# Designing an antibody Fv against Clostridium CTC_01059

The target was the UPF0342 protein CTC_01059 from Clostridium, or possibly one domain of it. The site was a broad, mostly helical surface that mixed aromatic, aliphatic and charged side chains. All structures and binding outcomes here were predicted from modelled complexes, and none was measured.

Target sequence: MNLYDKAHELARVLKDCPEVVELRNTSVKMKENEDNLKMLKDFRQLQYEAYYEQLNNEKISEETETKLNKLGSIIAMNKTVSNYLEAESRFAVIWEDLIKILNEAVDVDLSFESKK

Starting Fv: VH: EVQLVESGGGLVQPGGSLRLSCAASGFGFIVYSMNWVRQAPGKGLEWVGEIGLISPSKTTHYAESVKGRFTISRDDSKNSLYLQMNSLKTEDTAVYYCAREFRFTYGFTIYDLLPMPWGQGTTVTVSS VL: DIVMTQTPLSLSVTPGQPASISCKSSQSLRGFLGRYSLNWVLQKPGQSPQRLIYEAHIRRSGVPDRFSGSGSGTDFTLKISRVEAEDVGVYYCMQIRRTWTFGQGTKLEIK

Here is the predicted structure of the unmutated complex.
């Protein structure tokens, strides 16, 4: 049994799966316009800020929500940025599934939290 | 104040169609994923499906029990969520709730937080 | 799909006594920064569901401190230290990691 042979087999399957192909294609298009890259970066930062505001205060601040709504509306009309965001979201599901499979195989709780 | 108000429920025959609406107010609708949940009489809660944010390709997911028969859509300009129900069956009889979720991806990690708020529900009855 | 299993399905409790509800998931619910995508929801008679606990441990604003959530990984518990008449209803655990799934519900009644 060769662990790395199996890992390369997985990588070959990943390379050609529709979600990765779409992620790659949309990423290439994103790189063609630096304004789109900045738009994506700004949106990500606002989403992250909104997440922590909601987690800590149970509410998104009016300032953050207003910015997020405004930028979200602009992104909705930008096919290049919105297509990338959708592709990234679809791939994230696959990525988390793969990591979960590997974590279950390793079966070690590195947090050292007590089990009930 | 944050509100979700469902409407469009009613009595319909098996094989019929019905369209539910969920009107949102008091929050930035476009930044939330939206979900439909139902509860048959005397039964527990059952997730029906979800629709993500971001046009033009708002991703939808459905429970197997409704896949192919139900369609979720949203109109961000009207702060509204819809559930189109076709080929209705008696087991679709339930109170239908809409609910929001804050969900996004950053660095391939999925972030999700609380399904809040819930609407008051609208009743669908499918019977001969 | 992640299956959520609640026990017990029914509780009858004398006012002032504690109650405990268990929820087990078929997969780990551990999320970002060690937080959990597990929620406890109460549906009082004739009402829509309302949130009690999120992230497995955090009480929603306005929920009495007699409610507490605990657990990690796949095993979670909701405890009510002293049950009151207003606590009657059906309690659901639910997960939101991808799709949503609910436990079967636990009906709490006053004895």
């Amino acid at each position: 049994m060769n662990l790395y042979d199996k890992a390369h087999e997985l990588a070959r399957v990943l390379k050609d799966c529709p979600e990765v192909v779409e992620l790659r294609n949309t990423s290439v298009k994103m790189k063609e316009n630096e304004d789109n890259l900045k738009m994506l970066k700004d949106f990500r930062q606002l989403q992250y800020e909104a997440y922590y505001e909601q987690l800590n205060n149970e509410k998104i601040s009016e300032e953050t929500e207003t910015k997020l709504n405004k930028l979200g509306s602009i992104i909705a009309m930008n096919k290049t940025v919105s297509n990338y965001l959708e592709a990234e979201s679809r791939f994230a599901v696959i990525w988390e599934d793969l990591i979960k499979i590997l974590n279950e195989a390793v079966d070690v709780d590195l947090s050292f939290e007590s089990k009930k | 104040e944050v509100q979700l108000v469902e409407s469009g429920g009613g009595l319909v025959q098996p094989g019929g169609s019905l369209r539910l609406s969920c009107a949102a107010s008091g929050f930035g609708f476009i930044v939330y994923s939206m979900n439909w949940v139902r509860q048959a009489p005397g039964k527990g809660l059952e997730w029906v499906g979800e629709i993500g944010l971001i046009s033009p390709s708002k991703t939808t997911h459905y429970a197997e029990s409704v896949k192919g028969r139900f369609t979720i859509s949203r109109d961000d300009s009207k702060n509204s969520l819809y559930l189109q129900m076709n080929s209705l069956k008696t087991e679709d009889t339930a109170v239908y709730y809409c609910a929001r979720e804050f969900r996004f991806t950053y660095g391939f990690t999925i972030y999700d937080l609380l399904p809040m708020p819930w609407g008051q529900g609208t009743t669908v009855t499918v019977s001969s | 799909d992640i299956v959520m299993t609640q026990t017990p399905l029914s509780l009858s409790v004398t006012p002032g006594q504690p109650a405990s509800i268990s929820c087990k998931s078929s997969q780990s619910l551990r999320g970002f920064l060690g937080r959990y995508s597990l929620n406890w929801v109460l549906q009082k008679p004739g009402q829509s569901p309302q949130r009690l606990i999120y992230e497995a441990h955090i009480r929603r604003s306005g929920v009495p401190d007699r409610f507490s959530g605990s657990g990690s990984g796949t095993d979670f518990t909701l405890k009510i230290s002293r049950v009151e008449a207003e606590d009657v209803g059906v309690y659901y655990c639910m997960q939101i990691r991808r799709t949503w799934t609910f436990g079967q519900g636990t009906k709490l009644e006053i004895k």

Binder residues are marked VH or VL, and unmarked residues belong to the target. Numbering is sequential along each chain and follows no antibody scheme.

## 1. VL Arg60Tyr

The VL Arg60Tyr variant was predicted to bind better than the starting Fv. This CDR-L2 arginine had only grazed Glu58, and the tyrosine made no consistent contact. Elsewhere, VL Ser28 settled against Glu104 and VL Ser61 against Glu58, while VL Arg30 lost its salt bridge to Glu113. The contacts did not clearly explain the gain, but this became the working design.

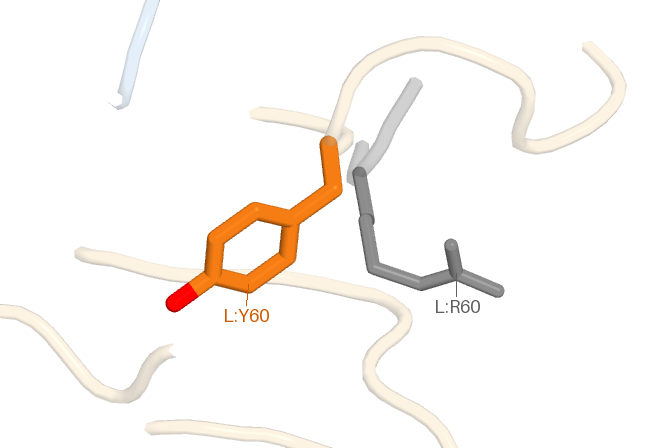
VL Arg60Tyr, with the old binder overlaid on the new pose, the old side chain gray and the new one orange; target residues, blue in other close-ups, are too distant to appear. The close-ups each come from a single predicted structure, whose polar contacts are dashed; the text counts only contacts that most of the models share.

## 2. VH Ile30Tyr, VH Pro56Gly, VH Phe104Asp, VL Arg98Lys

These mutations made for a far worse predicted binder, which could not be placed reliably on the target. In the working design, VH Ile30 lay against Asn69 and Ser73, VH Pro56 brushed Glu86, and VL Arg98 paired with Asp97. VH Phe104 rested on Gln47, Tyr48 and Tyr51. Putting a carboxylate on that aromatic patch was plausibly costly, although its effect was not isolated.

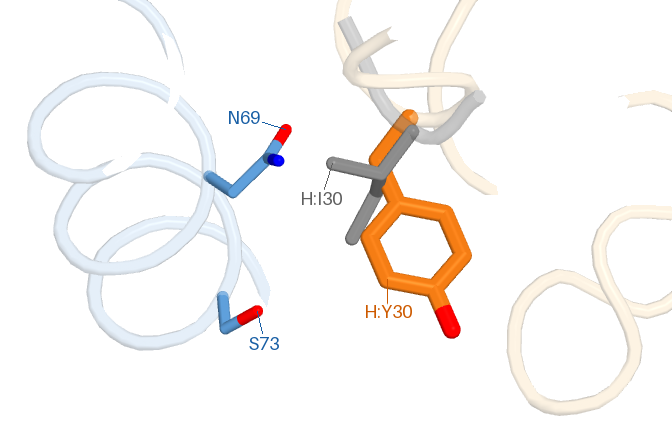
VH Ile30Tyr beside target Asn69 and Ser73, with the variant overlaid on the earlier design's pose.

## 3. VH Val31Phe, VH Tyr106His, VL Ser28Gln, VL Tyr54Ile

As a result of these mutations, much predicted affinity was lost. VH Phe31 reached beyond Leu68 to Asn69 and Gly72, and VH His106 stayed on Arg44 and Tyr48, adding a hydrogen bond to the latter. However, VL Gln28 lacked the serine's hydrogen bond to Glu104, VL Ile54 hardly reached Leu55, and VH Phe102 left Gln47 and Leu68. Those losses may have outweighed the additions.

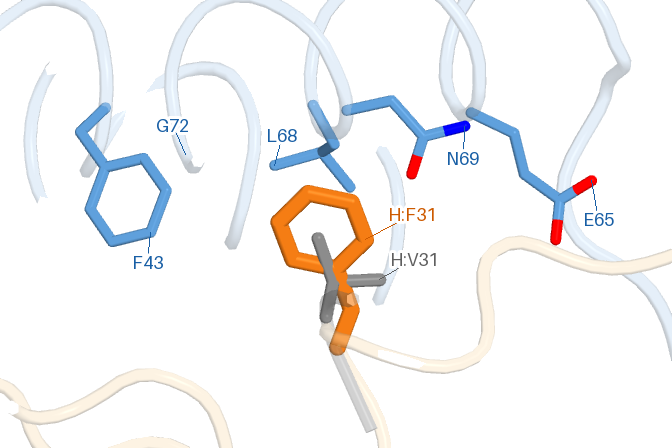
VH Val31Phe with target Phe43, Glu65, Leu68, Asn69 and Gly72.

## 4. VH Ser55Asn, VH Phe102Ala, VH Ile110Arg, VL Arg97Asn

This variant was predicted to bind far worse and gave no dependable complex. VH Ser55 had been marginal, but VH Phe102 had contacted Gln47, Ala50, Tyr51, Gln54 and Leu68, a surface alanine cannot cover. VH Ile110 had sat on Ala92, Val93 and Glu96, and VL Arg97 had formed a salt bridge with Glu96. Removing nonpolar packing and an ion pair together probably undermined the interface.

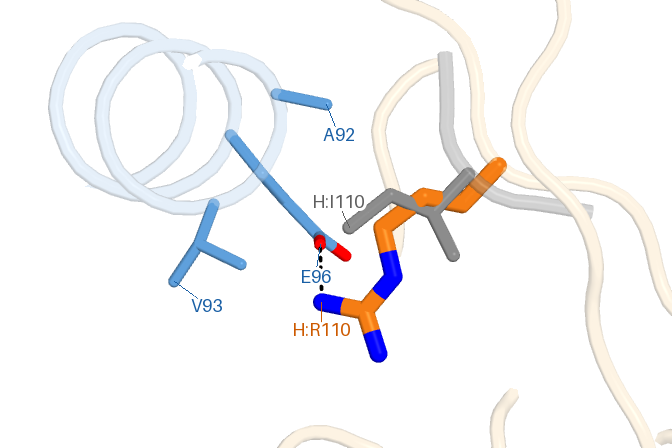
VH Ile110Arg with target Ala92, Val93 and Glu96.

## 5. VH Tyr32Leu, VH Arg103Met, VH Tyr106Arg, VL Phe32Leu

This set made for a far worse computed binder, with no trustworthy binding mode. VH Tyr32 had hydrogen-bonded to Gln54, which a leucine side chain cannot do. VH Tyr106 had leaned on Arg44 and Tyr48, so arginine there risked charge repulsion. VH Arg103 and VL Phe32 had only skimmed Gln47 and Ile99, respectively.

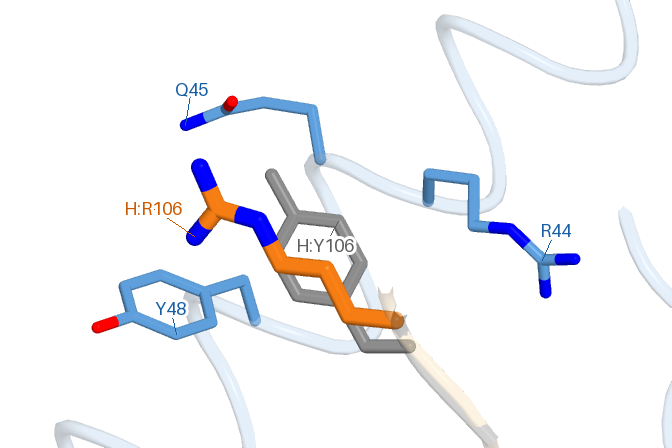
VH Tyr106Arg with target Arg44, Gln45 and Tyr48.

## 6. VH Ile54Pro, VH Tyr106Asp, VL Phe32Leu, VL Tyr60Ser

With these mutations, predicted affinity was gained, and all were carried into the working design. In CDR-H2, VH Ile54 had scarcely met Gly72, whereas proline lay against Leu85, Glu86 and Ser89. VL Leu32 sat more firmly on Ile99, and VL Ser60 brushed Glu58.

VH Asp106 gave up packing against Arg44 but hydrogen-bonded to Tyr48, while VH Phe104 picked up Arg44. VL Tyr54 also gained a hydrogen bond to the Leu55 backbone. Smaller side chains may have let the loops seat better, but no single mutation could be credited.

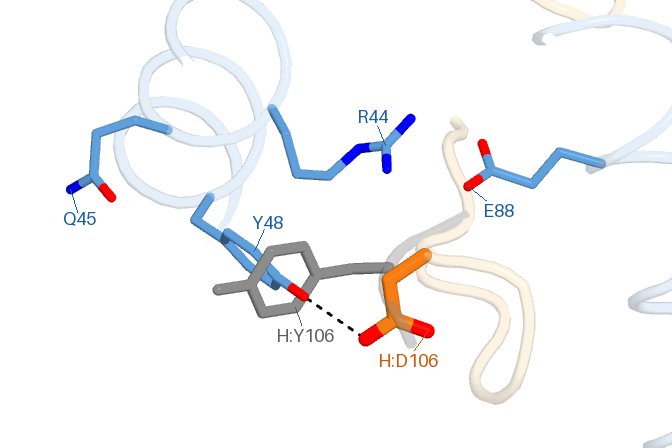
VH Tyr106Asp with target Arg44, Gln45, Tyr48 and Glu88.

## 7. VL Ser61Asn

The VL Ser61Asn variant was predicted to bind about as well as the working design and was not kept. Both residues hydrogen-bonded to Glu58 through their backbone, an interaction that needs no particular side chain. Asparagine added packing against Glu58 without evident benefit.

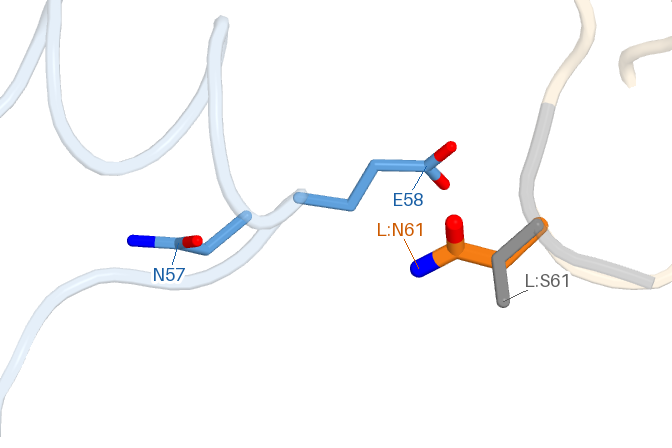
VL Ser61Asn with target Asn57 and Glu58.

## 8. VH Tyr32Phe, VH Ser57Arg, VH Thr105Ala, VL Ser60Gly

These mutations made for a far worse predicted binder. VH Ser57 had touched Glu86, but arginine ended up near Arg90, where repulsion was likely. VH Ala105 kept the backbone hydrogen bond to Arg44 but lost Ala92. VH Phe32 and VL Gly60 remained peripheral. Elsewhere, contacts with Gln54 and Leu55 were lost, which may have added to the cost.

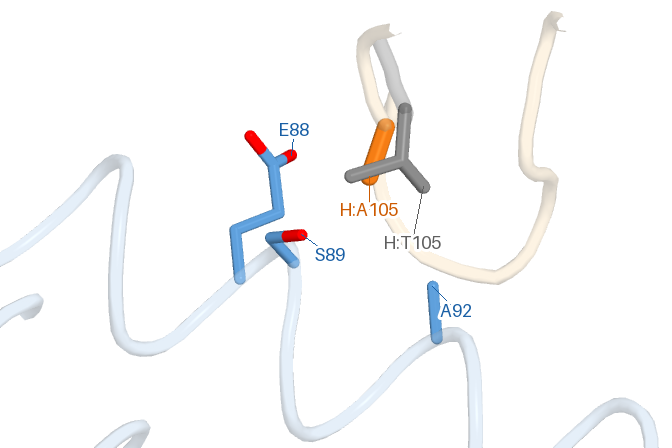
VH Thr105Ala with target Glu88, Ser89 and Ala92.

## 9. VH Val31Leu, VH Gly107Glu, VL Ser28Met, VL Tyr54Met

As a result of this set, predicted affinity fell. VH Leu31 kept Leu68 and Asn69, and VL Met28 added contacts with Asn103 and Glu104. VH Glu107 made a backbone hydrogen bond to Glu88 but brought another acid into that neighbourhood. VL Met54 still touched Leu55, yet lacked the tyrosine's hydrogen bond and its Glu58 contact, a possible source of the decline.

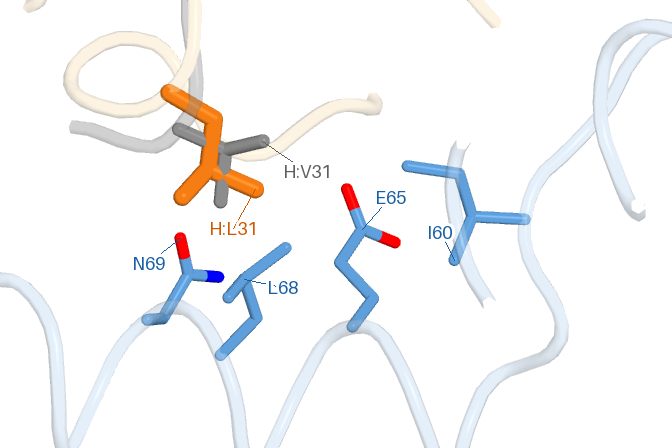
VH Val31Leu with target Ile60, Glu65, Leu68 and Asn69.

## 10. VH Phe102Tyr, VH Asp112Met, VL Ser28Trp, VL Ser60Asn

This variant was computed to bind worse. VH Tyr102 hydrogen-bonded to the Gln47 backbone and traded Leu68 for Ile60. VL Trp28 covered Lys100 and Glu104, while VH Met112 and VL Asn60 stayed marginal. Meanwhile, VL Arg51 lost its salt bridge to Glu58 and VL Tyr54 let go of Leu55, suggesting that the new contacts did not repay those lost by the framework.

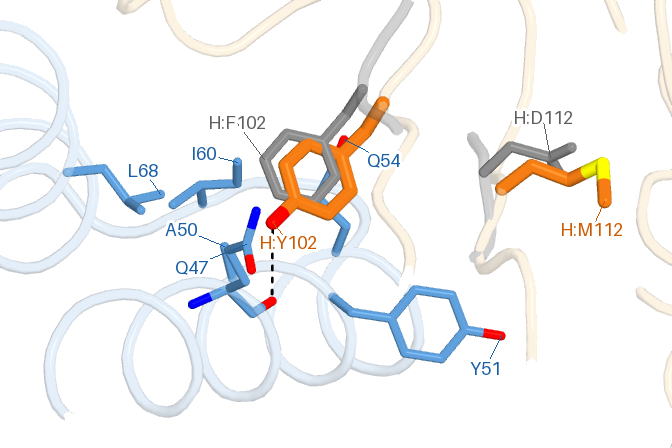
VH Phe102Tyr and VH Asp112Met with target Gln47, Ala50, Tyr51, Gln54, Ile60 and Leu68.

## 11. VH Pro56Tyr, VH Phe104Asn, VH Tyr111Met, VL Tyr54Leu

These mutations made for a far worse predicted binder, whose position on the target was uncertain. VH Pro56 had fitted against Gly72, Ile75 and Ala76, where tyrosine may have been too bulky. VH Phe104 and VH Tyr111 had both engaged Tyr48 and Tyr51, and VL Tyr54 had held Leu55 and Glu58. Removing those rings together probably dismantled much of the central packing.

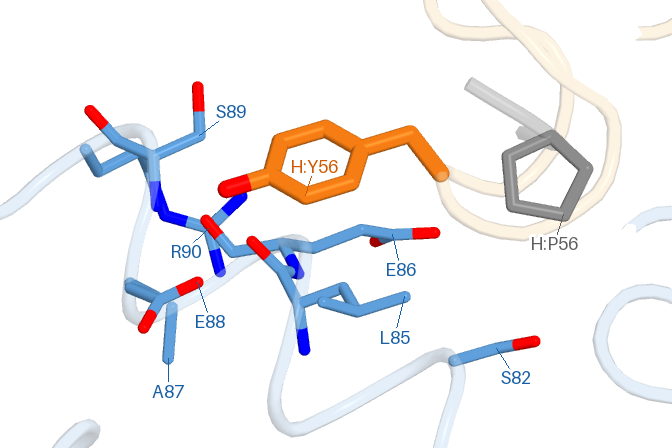
VH Pro56Tyr overlaid on the earlier design's pose, with target Ser82 and Leu85 through Arg90.

## 12. VH Gly107Tyr, VL Leu33Val, VL Ser60Tyr, VL Ser61Asn

With this set, predicted affinity dropped sharply. VH Tyr107 made a backbone hydrogen bond to Glu88, and VL Val33 lost a faint contact with Tyr52. VL Tyr60 reached Leu55, but VL Asn61 bonded to the Asn56 backbone in place of Glu58, and VL Tyr54 lost its Leu55 hydrogen bond and Glu58 packing. This rearrangement, or the loss of glycine's flexibility in CDR-H3, could have been responsible.

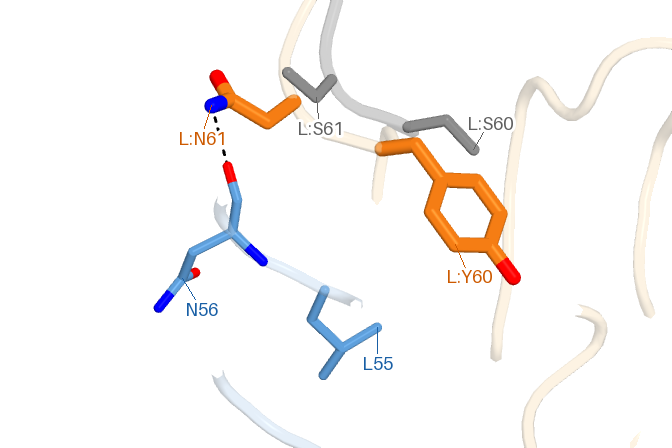
VL Ser61Asn and VL Ser60Tyr with target Leu55 and Asn56, the old binder overlaid on the new pose.

## 13. VH Gly28Ser, VH Val31Ile, VH Ser33Tyr, VH Ser55Ala

This variant was predicted to bind better and became the working design. VH Ser28 kept the backbone hydrogen bond to Glu65 and added packing against Glu65 and Asn69. VH Ile31 retained Leu68 and Asn69, and VH Tyr33 just reached Ser89. VH Ala55 nestled against Ile75 and Ala76, a nonpolar spot suited to a methyl group, whereas serine had only grazed Phe43 and Leu85. VL Arg30 also gained a salt bridge to Asp109. The benefit may have come from several modest additions that left the core intact.

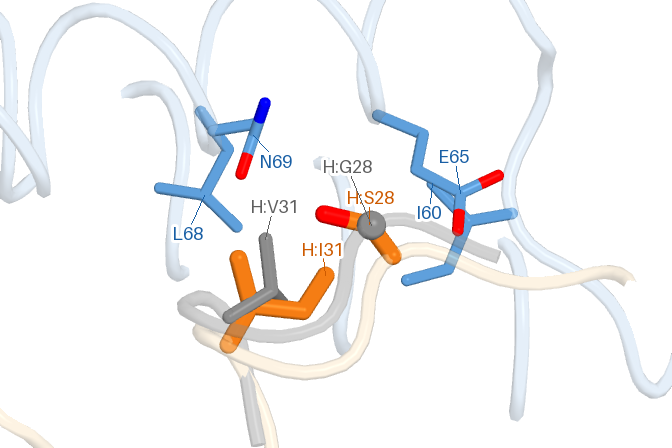
VH Val31Ile and VH Gly28Ser with target Ile60, Glu65, Leu68 and Asn69.

## 14. VH Tyr32Ser, VL Gln27Arg, VL Tyr36Gln, VL Ser61Arg

These mutations made for a worse predicted binder. VL Gln27 had hydrogen-bonded to Lys100, and arginine replaced that bond with a probably repulsive pairing. VH Ser32 and VL Gln36 lost the tyrosines' light contacts, and VH Phe102 slipped off Gln54 and Leu68. VL Arg61 kept the Glu58 bond and added one to the Asn57 backbone, apparently too little to compensate.

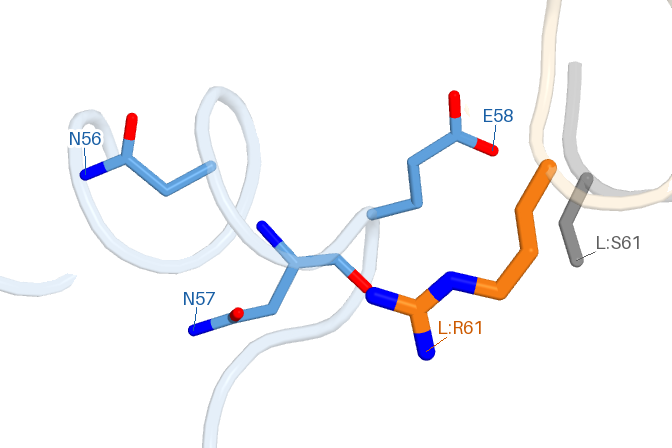
VL Ser61Arg with target Asn56, Asn57 and Glu58.

## The best design and what the predictions favored

Design 13 was the best overall, with a confidently modelled interface and far better predicted binding than the start. It carried VH Gly28Ser, Val31Ile, Ser33Tyr, Ile54Pro, Ser55Ala and Tyr106Asp, together with VL Phe32Leu and Arg60Ser.

Final Fv: VH: EVQLVESGGGLVQPGGSLRLSCAASGFSFIIYYMNWVRQAPGKGLEWVGEIGLPAPSKTTHYAESVKGRFTISRDDSKNSLYLQMNSLKTEDTAVYYCAREFRFTDGFTIYDLLPMPWGQGTTVTVSS VL: DIVMTQTPLSLSVTPGQPASISCKSSQSLRGLLGRYSLNWVLQKPGQSPQRLIYEAHIRSSGVPDRFSGSGSGTDFTLKISRVEAEDVGVYYCMQIRRTWTFGQGTKLEIK

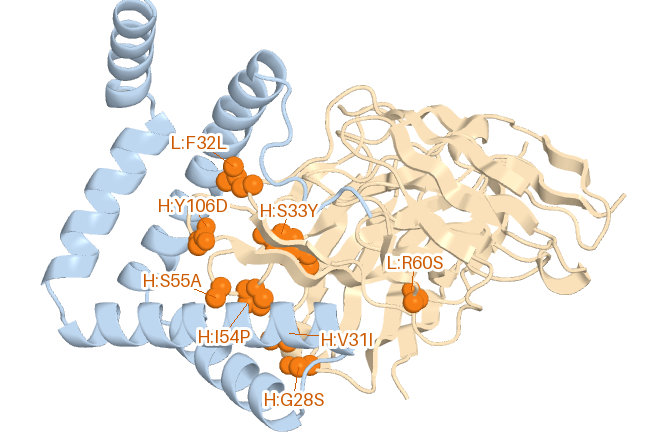
The whole final complex, with the target pale blue, the binder pale orange and side chains that differ from the start as orange spheres.

Most mutations were made in groups, so preferences at single positions remain inferences. The predictions favored an aromatic CDR-H3, with VH Phe102, VH Phe104 and VH Tyr111 around the helix bearing Tyr48 and Tyr51, and aliphatic VH Ile110 on Ala92 and Val93. They also favored keeping VL Tyr54 on Leu55 and Glu58, and the salt bridges from VL Arg51, VL Arg97 and VL Arg98 to Glu58, Glu96 and Asp97, respectively.

Around that core, the favored combinations used compact residues: VH Ser28 by Glu65, VH Ala55 by Ile75, VH Asp106 by Tyr48 and VL Leu32 by Ile99. The predictions argued against removing the central rings, enlarging VH Gly107, placing arginine beside Arg44, Arg90 or Lys100, and gaining new contacts at the expense of those with Leu55 and Glu58.